Mutations in an antibody Fv against flagellar assembly protein H

The target is flagellar assembly protein H from Pelotomaculum sp. PtaU1.Bin035, or possibly one domain of it. The site considered here is mostly helical, with a short loop, and is rich in polar and charged side chains.

Target sequence: MIEKAKRDEVSALAGARAEGKAEGKAEGRAEGKAEGRQEAICMYLRARFGDASQGLQQQIGEISKLEALDKIINKIYTANSLEEARAVIDGATK

Starting Fv: VH: QVQLQQSGPELVRPGASVKMSCKASGYDFTDYNIHWVKQRPGQALEWIGMIKTNTGKATLNQKFRGKATLNVDKSSNTAYMQLSSLTSEDSAVYYCARFGQGLDYWGQGTTLTVSS VL: DIQMTQSPASLSASVGETVTITCRASENIYDALTWYQQKQGKSPQLLVYNADNLAEGVPSRFSGSGSGTQFSLKINSLQPEDFGGYFCQHNLDFLSTFGGGTKLEVK

The two are predicted to dock like this:
Amino acid sequence: MIEKAKRDEVSALAGARAEGKAEGKAEGRAEGKAEGRQEAICMYLRARFGDASQGLQQQIGEISKLEALDKIINKIYTANSLEEARAVIDGATK
Amino acid sequence: QVQLQQSGPELVRPGASVKMSCKASGYDFTDYNIHWVKQRPGQALEWIGMIKTNTGKATLNQKFRGKATLNVDKSSNTAYMQLSSLTSEDSAVYYCARFGQGLDYWGQGTTLTVSS
Amino acid sequence: DIQMTQSPASLSASVGETVTITCRASENIYDALTWYQQKQGKSPQLLVYNADNLAEGVPSRFSGSGSGTQFSLKINSLQPEDFGGYFCQHNLDFLSTFGGGTKLEVK
């Protein structure tokens, strides 16, 4: 339950950001969809792991595939360490 | 098979501009960013910048602002770099590379020779 | 800009020896440090990402370590194919800088 609530929060933040951007033009819509997901994941990483997660936040910024970002959003709450968070991120980009 | 195929060698005069290409295949081009790297003979790698292939937005090393311009063409899965106001200091091999877990796939390099 | 200081600039070693190459960042880069191998006349190849993760297909005799400002690449039991160039790179905040490189030569 708590794990699902954290995943739902990350998903809701990503959705709200992407929705706000999707009202623009095609290029702005594509940027908004990925940017919203990236920001939601990065906000979660900062809140959970602090500045020690800055390398992972940079890695998230290099991921533009929406399917991969969604996989990360679905699983990032299961990570209890930066090492586990990295494994979630790496697994989603395979 | 992921592949980045770069355009052929260039011989140009000082003061000219050159545009080189990096064509991606074997993956969805807009899923990964493209980085550009300079290497003079026998010297270290030098990061030029990166471009987000989904938006066309670029970030450049401050040293290359005004020198390099990065672009993408999504329809042809190709990244481009233009170098302007060429001097002999621009003679180098230029690489494009995809960012996955790091720069995991590299092009073969484009040799630029700037000669009087 | 974050400066990367790589040492040594050159290193001579024999097959079977263990060597260590280091990179120092002028500012905290957390774990955003990557190692590449570049053989003469070839494109670089990814070895280690995020400081200590081996890229796919890289032999286990390679290992990366460190965080913050101090990082090392260790090569256990050198093989003939390990001689060549090695570069570190930080990748933080969509900015990147390479270290000066290390040339690993056979003794």
């Amino acid at each position: 339950m708590i794990e699902k609530a954290k995943r739902d929060e990350v998903s809701a933040l990503a959705g709200a950001r992407a929705e706000g951007k999707a009202e623009g033009k095609a290029e702005g819509r594509a940027e908004g969809k990925a940017e919203g997901r990236q920001e939601a994941i990065c906000m979660y990483l900062r809140a959970r792991f602090g500045d020690a997660s800055q390398g992972l936040q940079q890695q998230i910024g290099e991921i533009s595939k929406l399917e991969a970002l969604d996989k990360i959003i679905n699983k990032i709450y299961t990570a209890n360490s930066l090492e586990e968070a990295r494994a979630v991120i790496d697994g989603a980009t395979k | 098979q992921v592949q980045l195929q770069q355009s052929g060698p260039e011989l140009v005069r000082p003061g000219a501009s050159v545009k080189m290409s990096c064509k991606a295949s074997g993956y969805d081009f807009t899923d990964y960013n493209i980085h550009w790297v300079k290497q003079r003979p026998g010297q270290a790698l030098e990061w030029i910048g990166m471009i987000k292939t989904n938006t066309g937005k670029a970030t450049l090393n401050q040293k290359f602002r005004g020198k390099a311009t990065l672009n993408v063409d999504k329809s042809s899965n190709t990244a481009y770099m233009q170098l302007s106001s060429l001097t002999s200091e621009d003679s180098a091999v230029y690489y494009c590379a995809r960012f996955g877990q790091g720069l995991d796939y590299w092009g073969q390099g484009t040799t630029l020779t700037v000669s009087s | 800009d974050i400066q990367m200081t790589q040492s040594p600039a050159s290193l001579s070693a024999s097959v079977g020896e263990t060597v260590t190459i280091t990179c120092r960042a002028s500012e905290n880069i957390y774990d955003a440090l990557t190692w590449y191998q570049q053989k003469q006349g070839k494109s670089p190849q990814l070895l280690v990402y995020n400081a200590d993760n081996l890229a796919e297909g890289v032999p286990s005799r390679f290992s990366g370590s460190g965080s913050g400002t101090q990082f090392s690449l260790k090569i256990n039991s050198l093989q003939p194919e390990d001689f060549g160039g090695y570069f570190c790179q930080h990748n933080l905040d969509f900015l990147s800088t390479f270290g000066g490189g290390t040339k690993l030569e056979v003794k």

Antibody residues carry H: for the heavy chain or L: for the light chain and are numbered sequentially along each. Target residues have no prefix. Every structure and every gain, loss or tie described here is a computational estimate, not a measurement.

Each design mutates the parent sequence, meaning the best so far. The first parent is the starting Fv, which has no reliable placement on the target, so its residues have no assignable contacts.

Design 1. H:T55V+H:F99L removes a hydroxyl from CDR-H2 and an aromatic ring from CDR-H3. With these in place, the target is predicted to be engaged worse than by the parent sequence. The placement stays uncertain, so contacts offer no explanation.

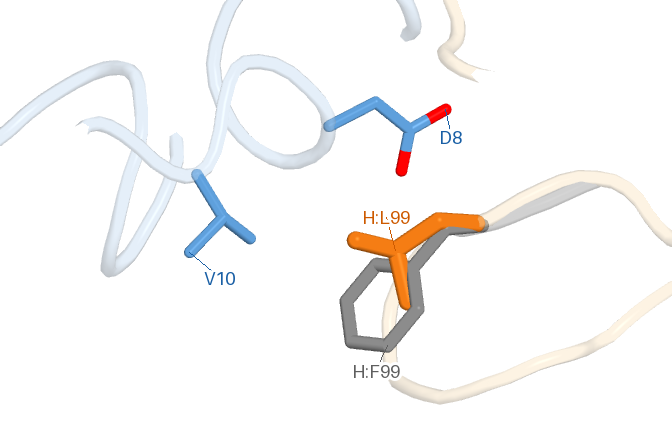
H:F99L near D8 and V10, with the parent overlaid on the new pose; close-ups show old side chains gray, new ones orange and target residues blue. Throughout, dashed lines are the polar contacts of just the one model drawn; the description keeps to bonds found in a majority of the models.

Design 2. H:D31A+H:N33I replaces polar CDR-H1 side chains with nonpolar ones. When the pair is modeled, the complex is destabilized and its arrangement remains unclear. Losing hydrogen-bonding groups may be costly against so polar a target.

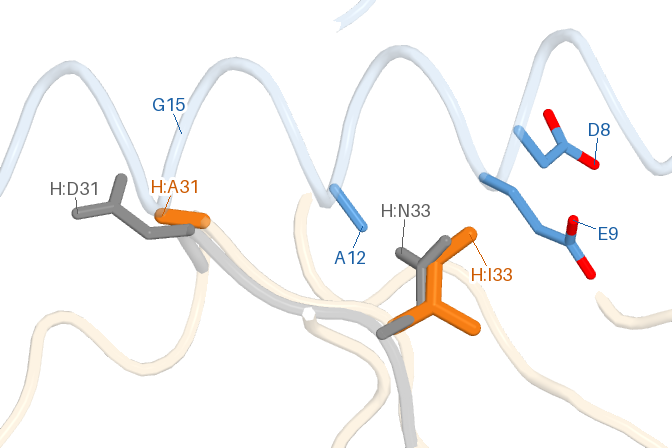
H:D31A+H:N33I near D8, E9, A12 and G15, with the parent overlaid.

Design 3. L:D31E+L:F94T lengthens an acid in CDR-L1 and trades a CDR-L3 ring for a small polar group. The variant is predicted to perform on par with the parent sequence, which is kept. L:E31 grazes L56 and R86, and L:T94 grazes Q58, probably too lightly to help.

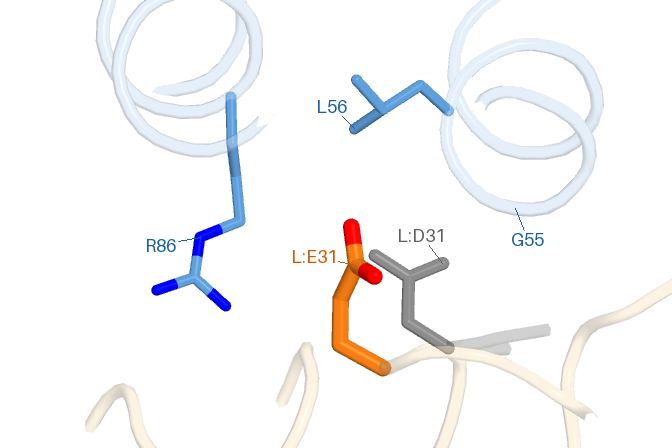
L:D31E with G55, L56 and R86.

Design 4. L:D31T+L:F94M removes the charge at L:31 and puts a flexible, nonpolar chain at L:94. The predicted strength of binding shrinks. Unlike the previous substitutions at these positions, these yield no dependable contacts.

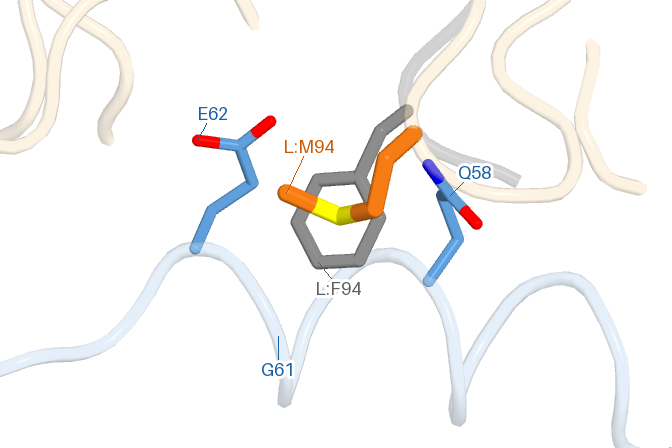
L:F94M with Q58, G61 and E62.

Design 5. H:N54D+L:Y30R adds a negative charge to CDR-H2 and a positive one to CDR-L1. The target is expected to be engaged worse than by the parent sequence. Neither charge can be assigned a partner, and the cause is unclear.

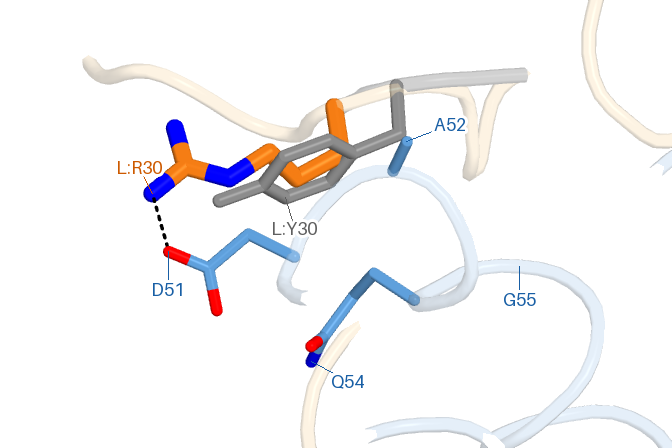
L:Y30R with D51, A52, Q54 and G55.

Design 6. H:F99E+L:F94L takes an aromatic ring out of each CDR3, leaving an acid and an aliphatic side chain. The modeled complex is destabilized. The rings may offer useful packing surface, but the placement is too doubtful to show it.

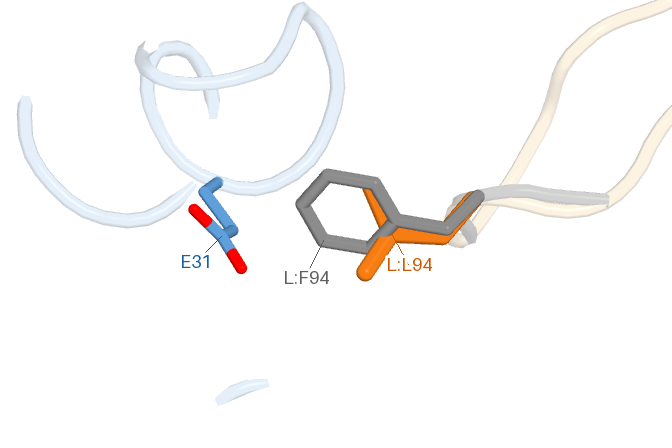
L:F94L near E31, with the parent overlaid.

Design 7. H:K57G+L:D93L removes a CDR-H2 lysine and makes an acidic CDR-L3 position hydrophobic. The variant is predicted to perform worse than the parent sequence and finds no clear position on the target. Glycine may loosen its loop, though the mutations cannot be judged separately.

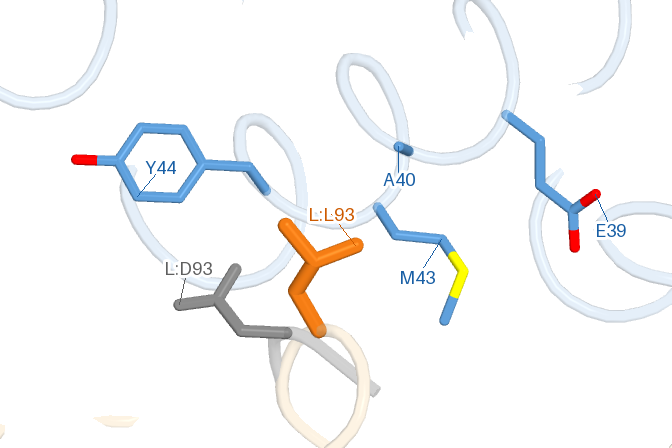
L:D93L near E39, A40, M43 and Y44, with the parent overlaid.

Design 8. H:D28S+H:D31A replaces both CDR-H1 aspartates with small neutral residues. Computed binding weakens, and the docking remains unsettled. H:D31A has now appeared in two losing pairs, which casts suspicion on it without isolating it.

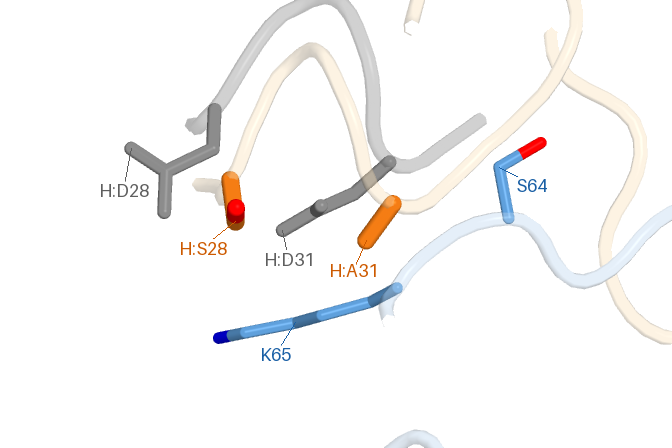
H:D28S+H:D31A with S64 and K65.

Design 9. H:N54F+H:F99W adds aromatic bulk to CDR-H2 and CDR-H3. The target is predicted to be engaged worse than by the parent sequence. No trustworthy interface appears, suggesting that extra bulk here is not enough to anchor the Fv.

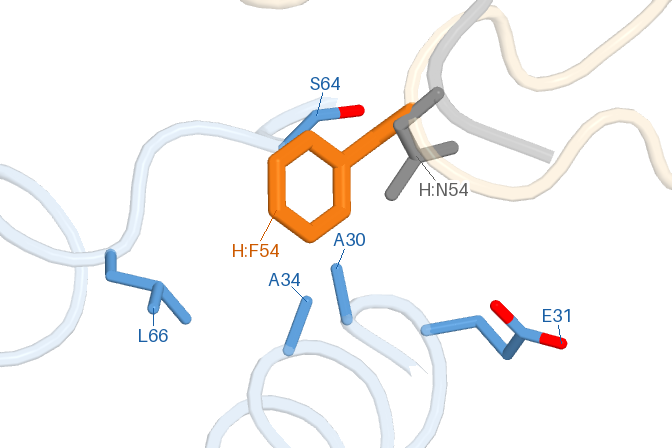
H:N54F with A30, E31, A34, S64 and L66.

Design 10. L:Y30L+L:D93L puts leucine in place of a CDR-L1 tyrosine and a CDR-L3 aspartate. The complex is destabilized in the model, again with no definite placement. Like H:D31A, L:D93L has now lost with different partners.

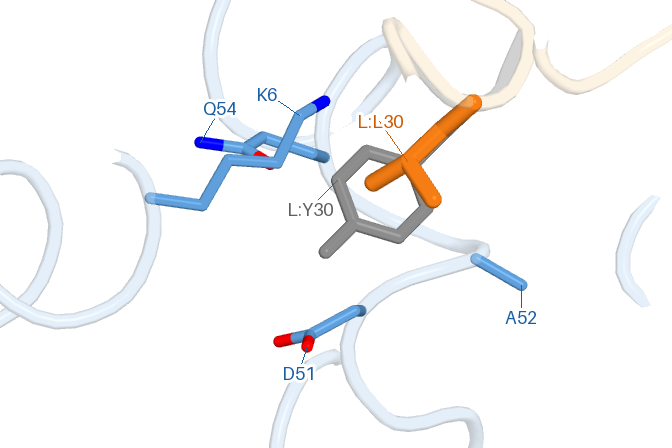
L:Y30L near K6, D51, A52 and Q54, with the parent overlaid.

Design 11. L:D93N+L:F94Y turns an acid into an amide and adds a hydroxyl to the neighboring CDR-L3 ring. The variant is predicted to perform better than the parent sequence and replaces it. Both new residues hydrogen-bond to Q58 through backbone atoms, and L:Y94 rests against G61.

Removing a negative charge may ease the approach to this acidic region, and glycine leaves room for a ring. Charge removal alone seems insufficient, given the L:D93L designs, and neither mutation can take sole credit.

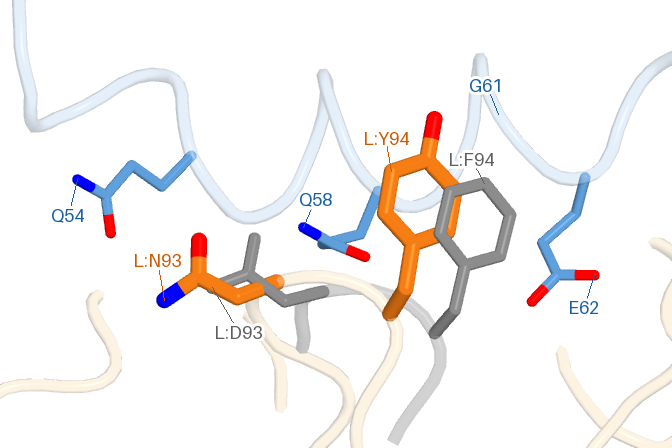
L:D93N+L:F94Y with Q54, Q58, G61 and E62.

Design 12. H:Q101S+L:Y30N shortens a CDR-H3 glutamine that brushes D90 and replaces the tyrosine lying against D51, A52 and Q54. The predicted strength of binding shrinks, and the placement becomes unreliable again. Shortening side chains at separate parts of the site may remove too much support at once.

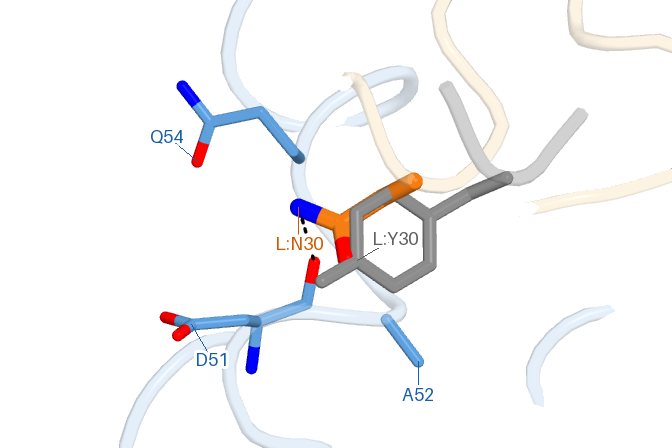
L:Y30N with D51, A52 and Q54.

Design 13. H:N54R+L:N91H enlarges asparagines with only glancing contacts: H:N54 with E31, A34 and S64, and L:N91 in CDR-L3 with Q58. The target is expected to be engaged worse than by the parent sequence. H:R54 packs against S64 and hydrogen-bonds to its backbone, while L:H91 still only skims Q58. However, the backbone hydrogen bond between L:N93 and Q58 disappears, so the local gain may come at the expense of CDR-L3's fit.

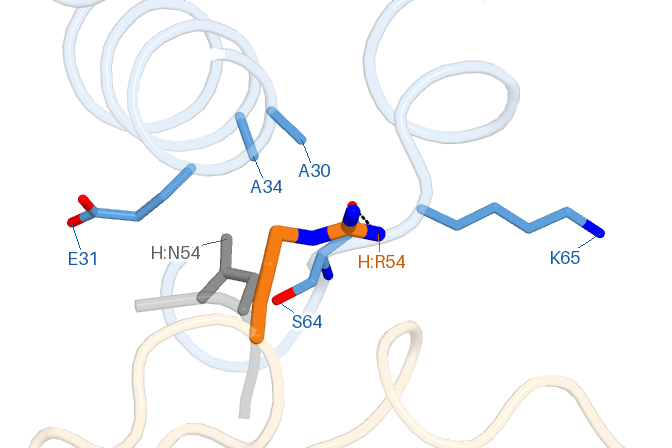
H:N54R with A30, E31, A34, S64 and K65.

Design 14. L:N53D+L:L92Q changes a CDR-L2 asparagine that sits against R86 and a CDR-L3 leucine that sits against Q54. The modeled complex is destabilized and loses its defined arrangement. An aspartate near arginine looks attractive, but no salt bridge can be established. The leucine's nonpolar packing may be missed, or the new acid may be unwelcome with D90 nearby.

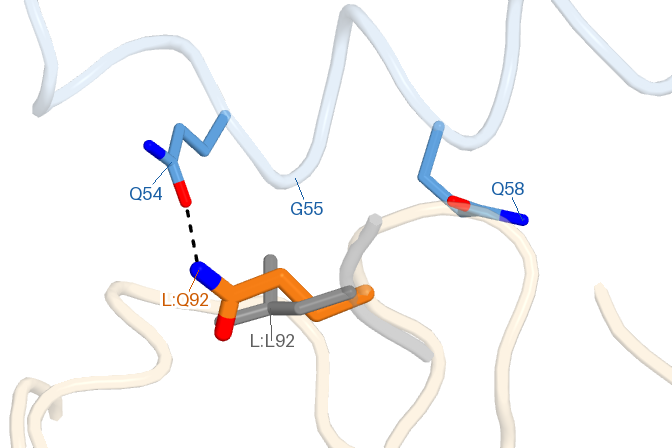
L:L92Q with Q54, G55 and Q58.

Design 15. L:Y30R+L:N53F replaces the tyrosine on D51, A52 and Q54, along with the asparagine on R86. The variant is predicted to perform far worse than the parent sequence. Arginine could in principle pair with D51, and phenylalanine stack on R86, but the Fv no longer docks convincingly. Both designs containing L:Y30R have lost, although its own share is unknown.

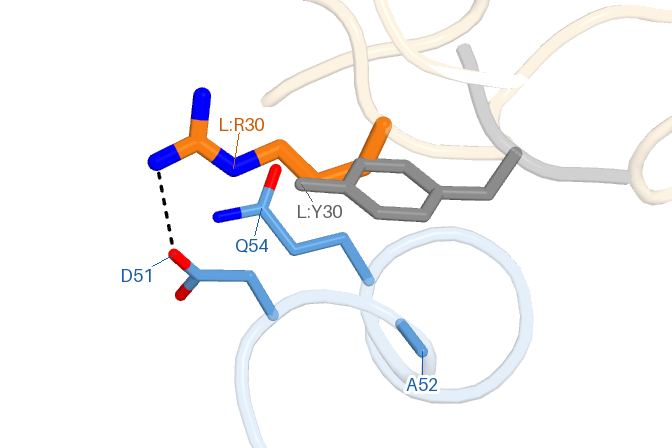
L:Y30R with D51, A52 and Q54.

Design 16. H:F29V+L:Y30N shrinks a CDR-H1 phenylalanine with no consistent target contact and replaces the tyrosine on D51, A52 and Q54. The predicted strength of binding grows greatly, and this becomes the parent sequence. L:N30 packs against D51 and Q54 and hydrogen-bonds to Q54. H:V29 makes no lasting contact, but its neighbors engage: H:D31 and H:N33 form backbone-to-backbone hydrogen bonds with K65 and E62, respectively, and H:Y32 settles against I63.

The smaller residue at H:29 may let CDR-H1 lie along the target's backbone. L:Y30N lost when paired with H:Q101S, so context evidently matters, and the gain belongs to the pair.

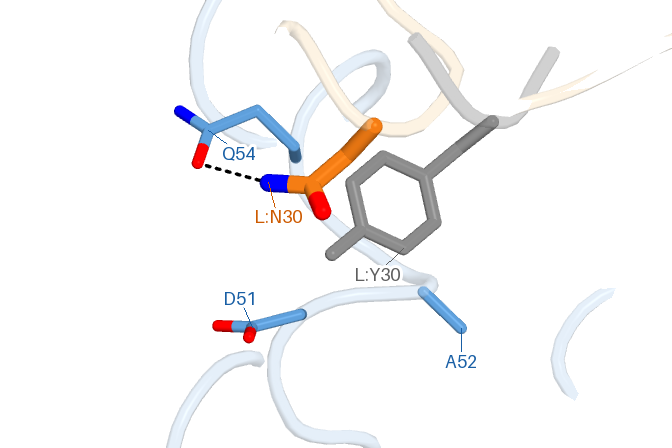
L:Y30N with D51, A52 and Q54.

Design 17. L:I29D+L:Y49F puts a charge at a CDR-L1 position that grazes Q54 and removes the hydroxyl from a framework tyrosine that packs against R86 and D90 and hydrogen-bonds to D90. The target is predicted to be engaged far worse than by the parent sequence. L:D29 has no steady contact, and L:F49 retains only packing against D90. Packing is also lost between H:Y32 and I63, H:Q101 and D90, and L:N30 and D51.

A new salt bridge from H:K74 to E31, a hydrogen bond from H:Q101 to the D90 backbone and packing of L:N50 against R86 do not compensate. The missing hydroxyl is one plausible cause. Another is that L:29 usually points inward to support its loop, where a charge would be disruptive.

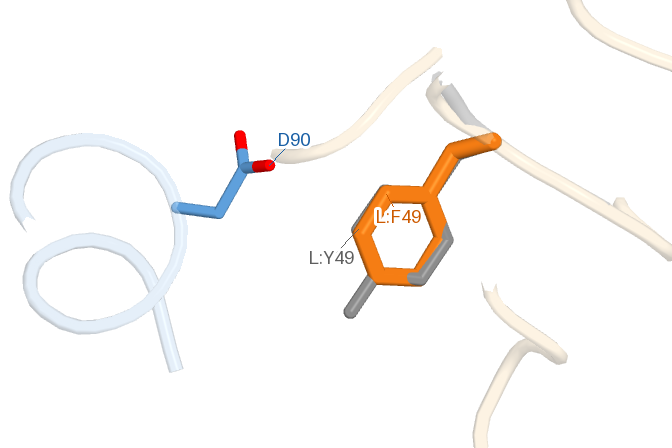
L:Y49F near D90, with the parent overlaid.

The best overall is design 16, carrying H:F29V+L:Y30N+L:D93N+L:F94Y. It is predicted to bind far better than the starting Fv, with a confidently modeled interface.

Final Fv: VH: QVQLQQSGPELVRPGASVKMSCKASGYDVTDYNIHWVKQRPGQALEWIGMIKTNTGKATLNQKFRGKATLNVDKSSNTAYMQLSSLTSEDSAVYYCARFGQGLDYWGQGTTLTVSS VL: DIQMTQSPASLSASVGETVTITCRASENINDALTWYQQKQGKSPQLLVYNADNLAEGVPSRFSGSGSGTQFSLKINSLQPEDFGGYFCQHNLNYLSTFGGGTKLEVK

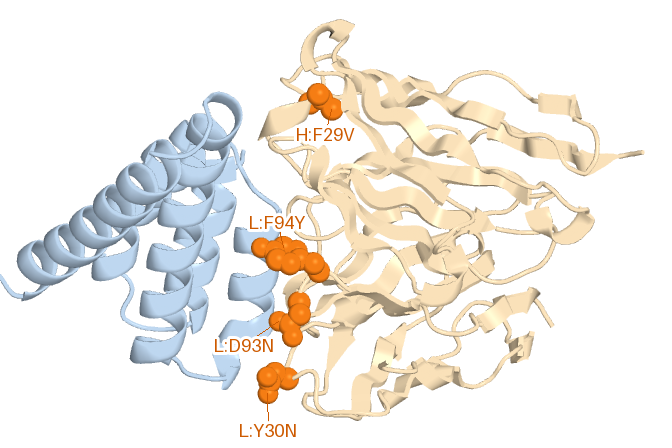
The final complex, with the target pale blue, the Fv pale orange and side chains that differ from the start as orange spheres.

The predictions favor a largely polar binding surface that matches the target's backbone as well as its side chains. E62 is central, taking hydrogen bonds from H:N33, H:H35 and L:N91 while H:F99 packs against it. H:D31 and H:N33 bond to the backbone around G61 to K65, H:Y32 covers I63, and a small hydrophobic residue at H:29 may help that fit. In CDR-H2, H:N54 bonds to S64, H:T55 meets E31, and H:K52 supplies a positive charge for E35.

Along D51 to Q59, the models favor neutral amides at L:30, L:50 and L:93, with L:L92 against Q54 and Q58 and L:D31 bonded to the G55 backbone. L:Y94 is worth keeping with L:N93, though it is not among the final contacts. R86 and D90 are served by the hydrogen-bonding side chains of L:N53, L:Y49 and H:Q101.

The predictions argue against stripping those polar groups, placing an acid at L:29 or leucine at L:93, and adding charge or bulk at L:30, L:53 or H:54 merely because a partner lies nearby. Every mutation was modeled in a pair, so these preferences remain inferences about individual positions.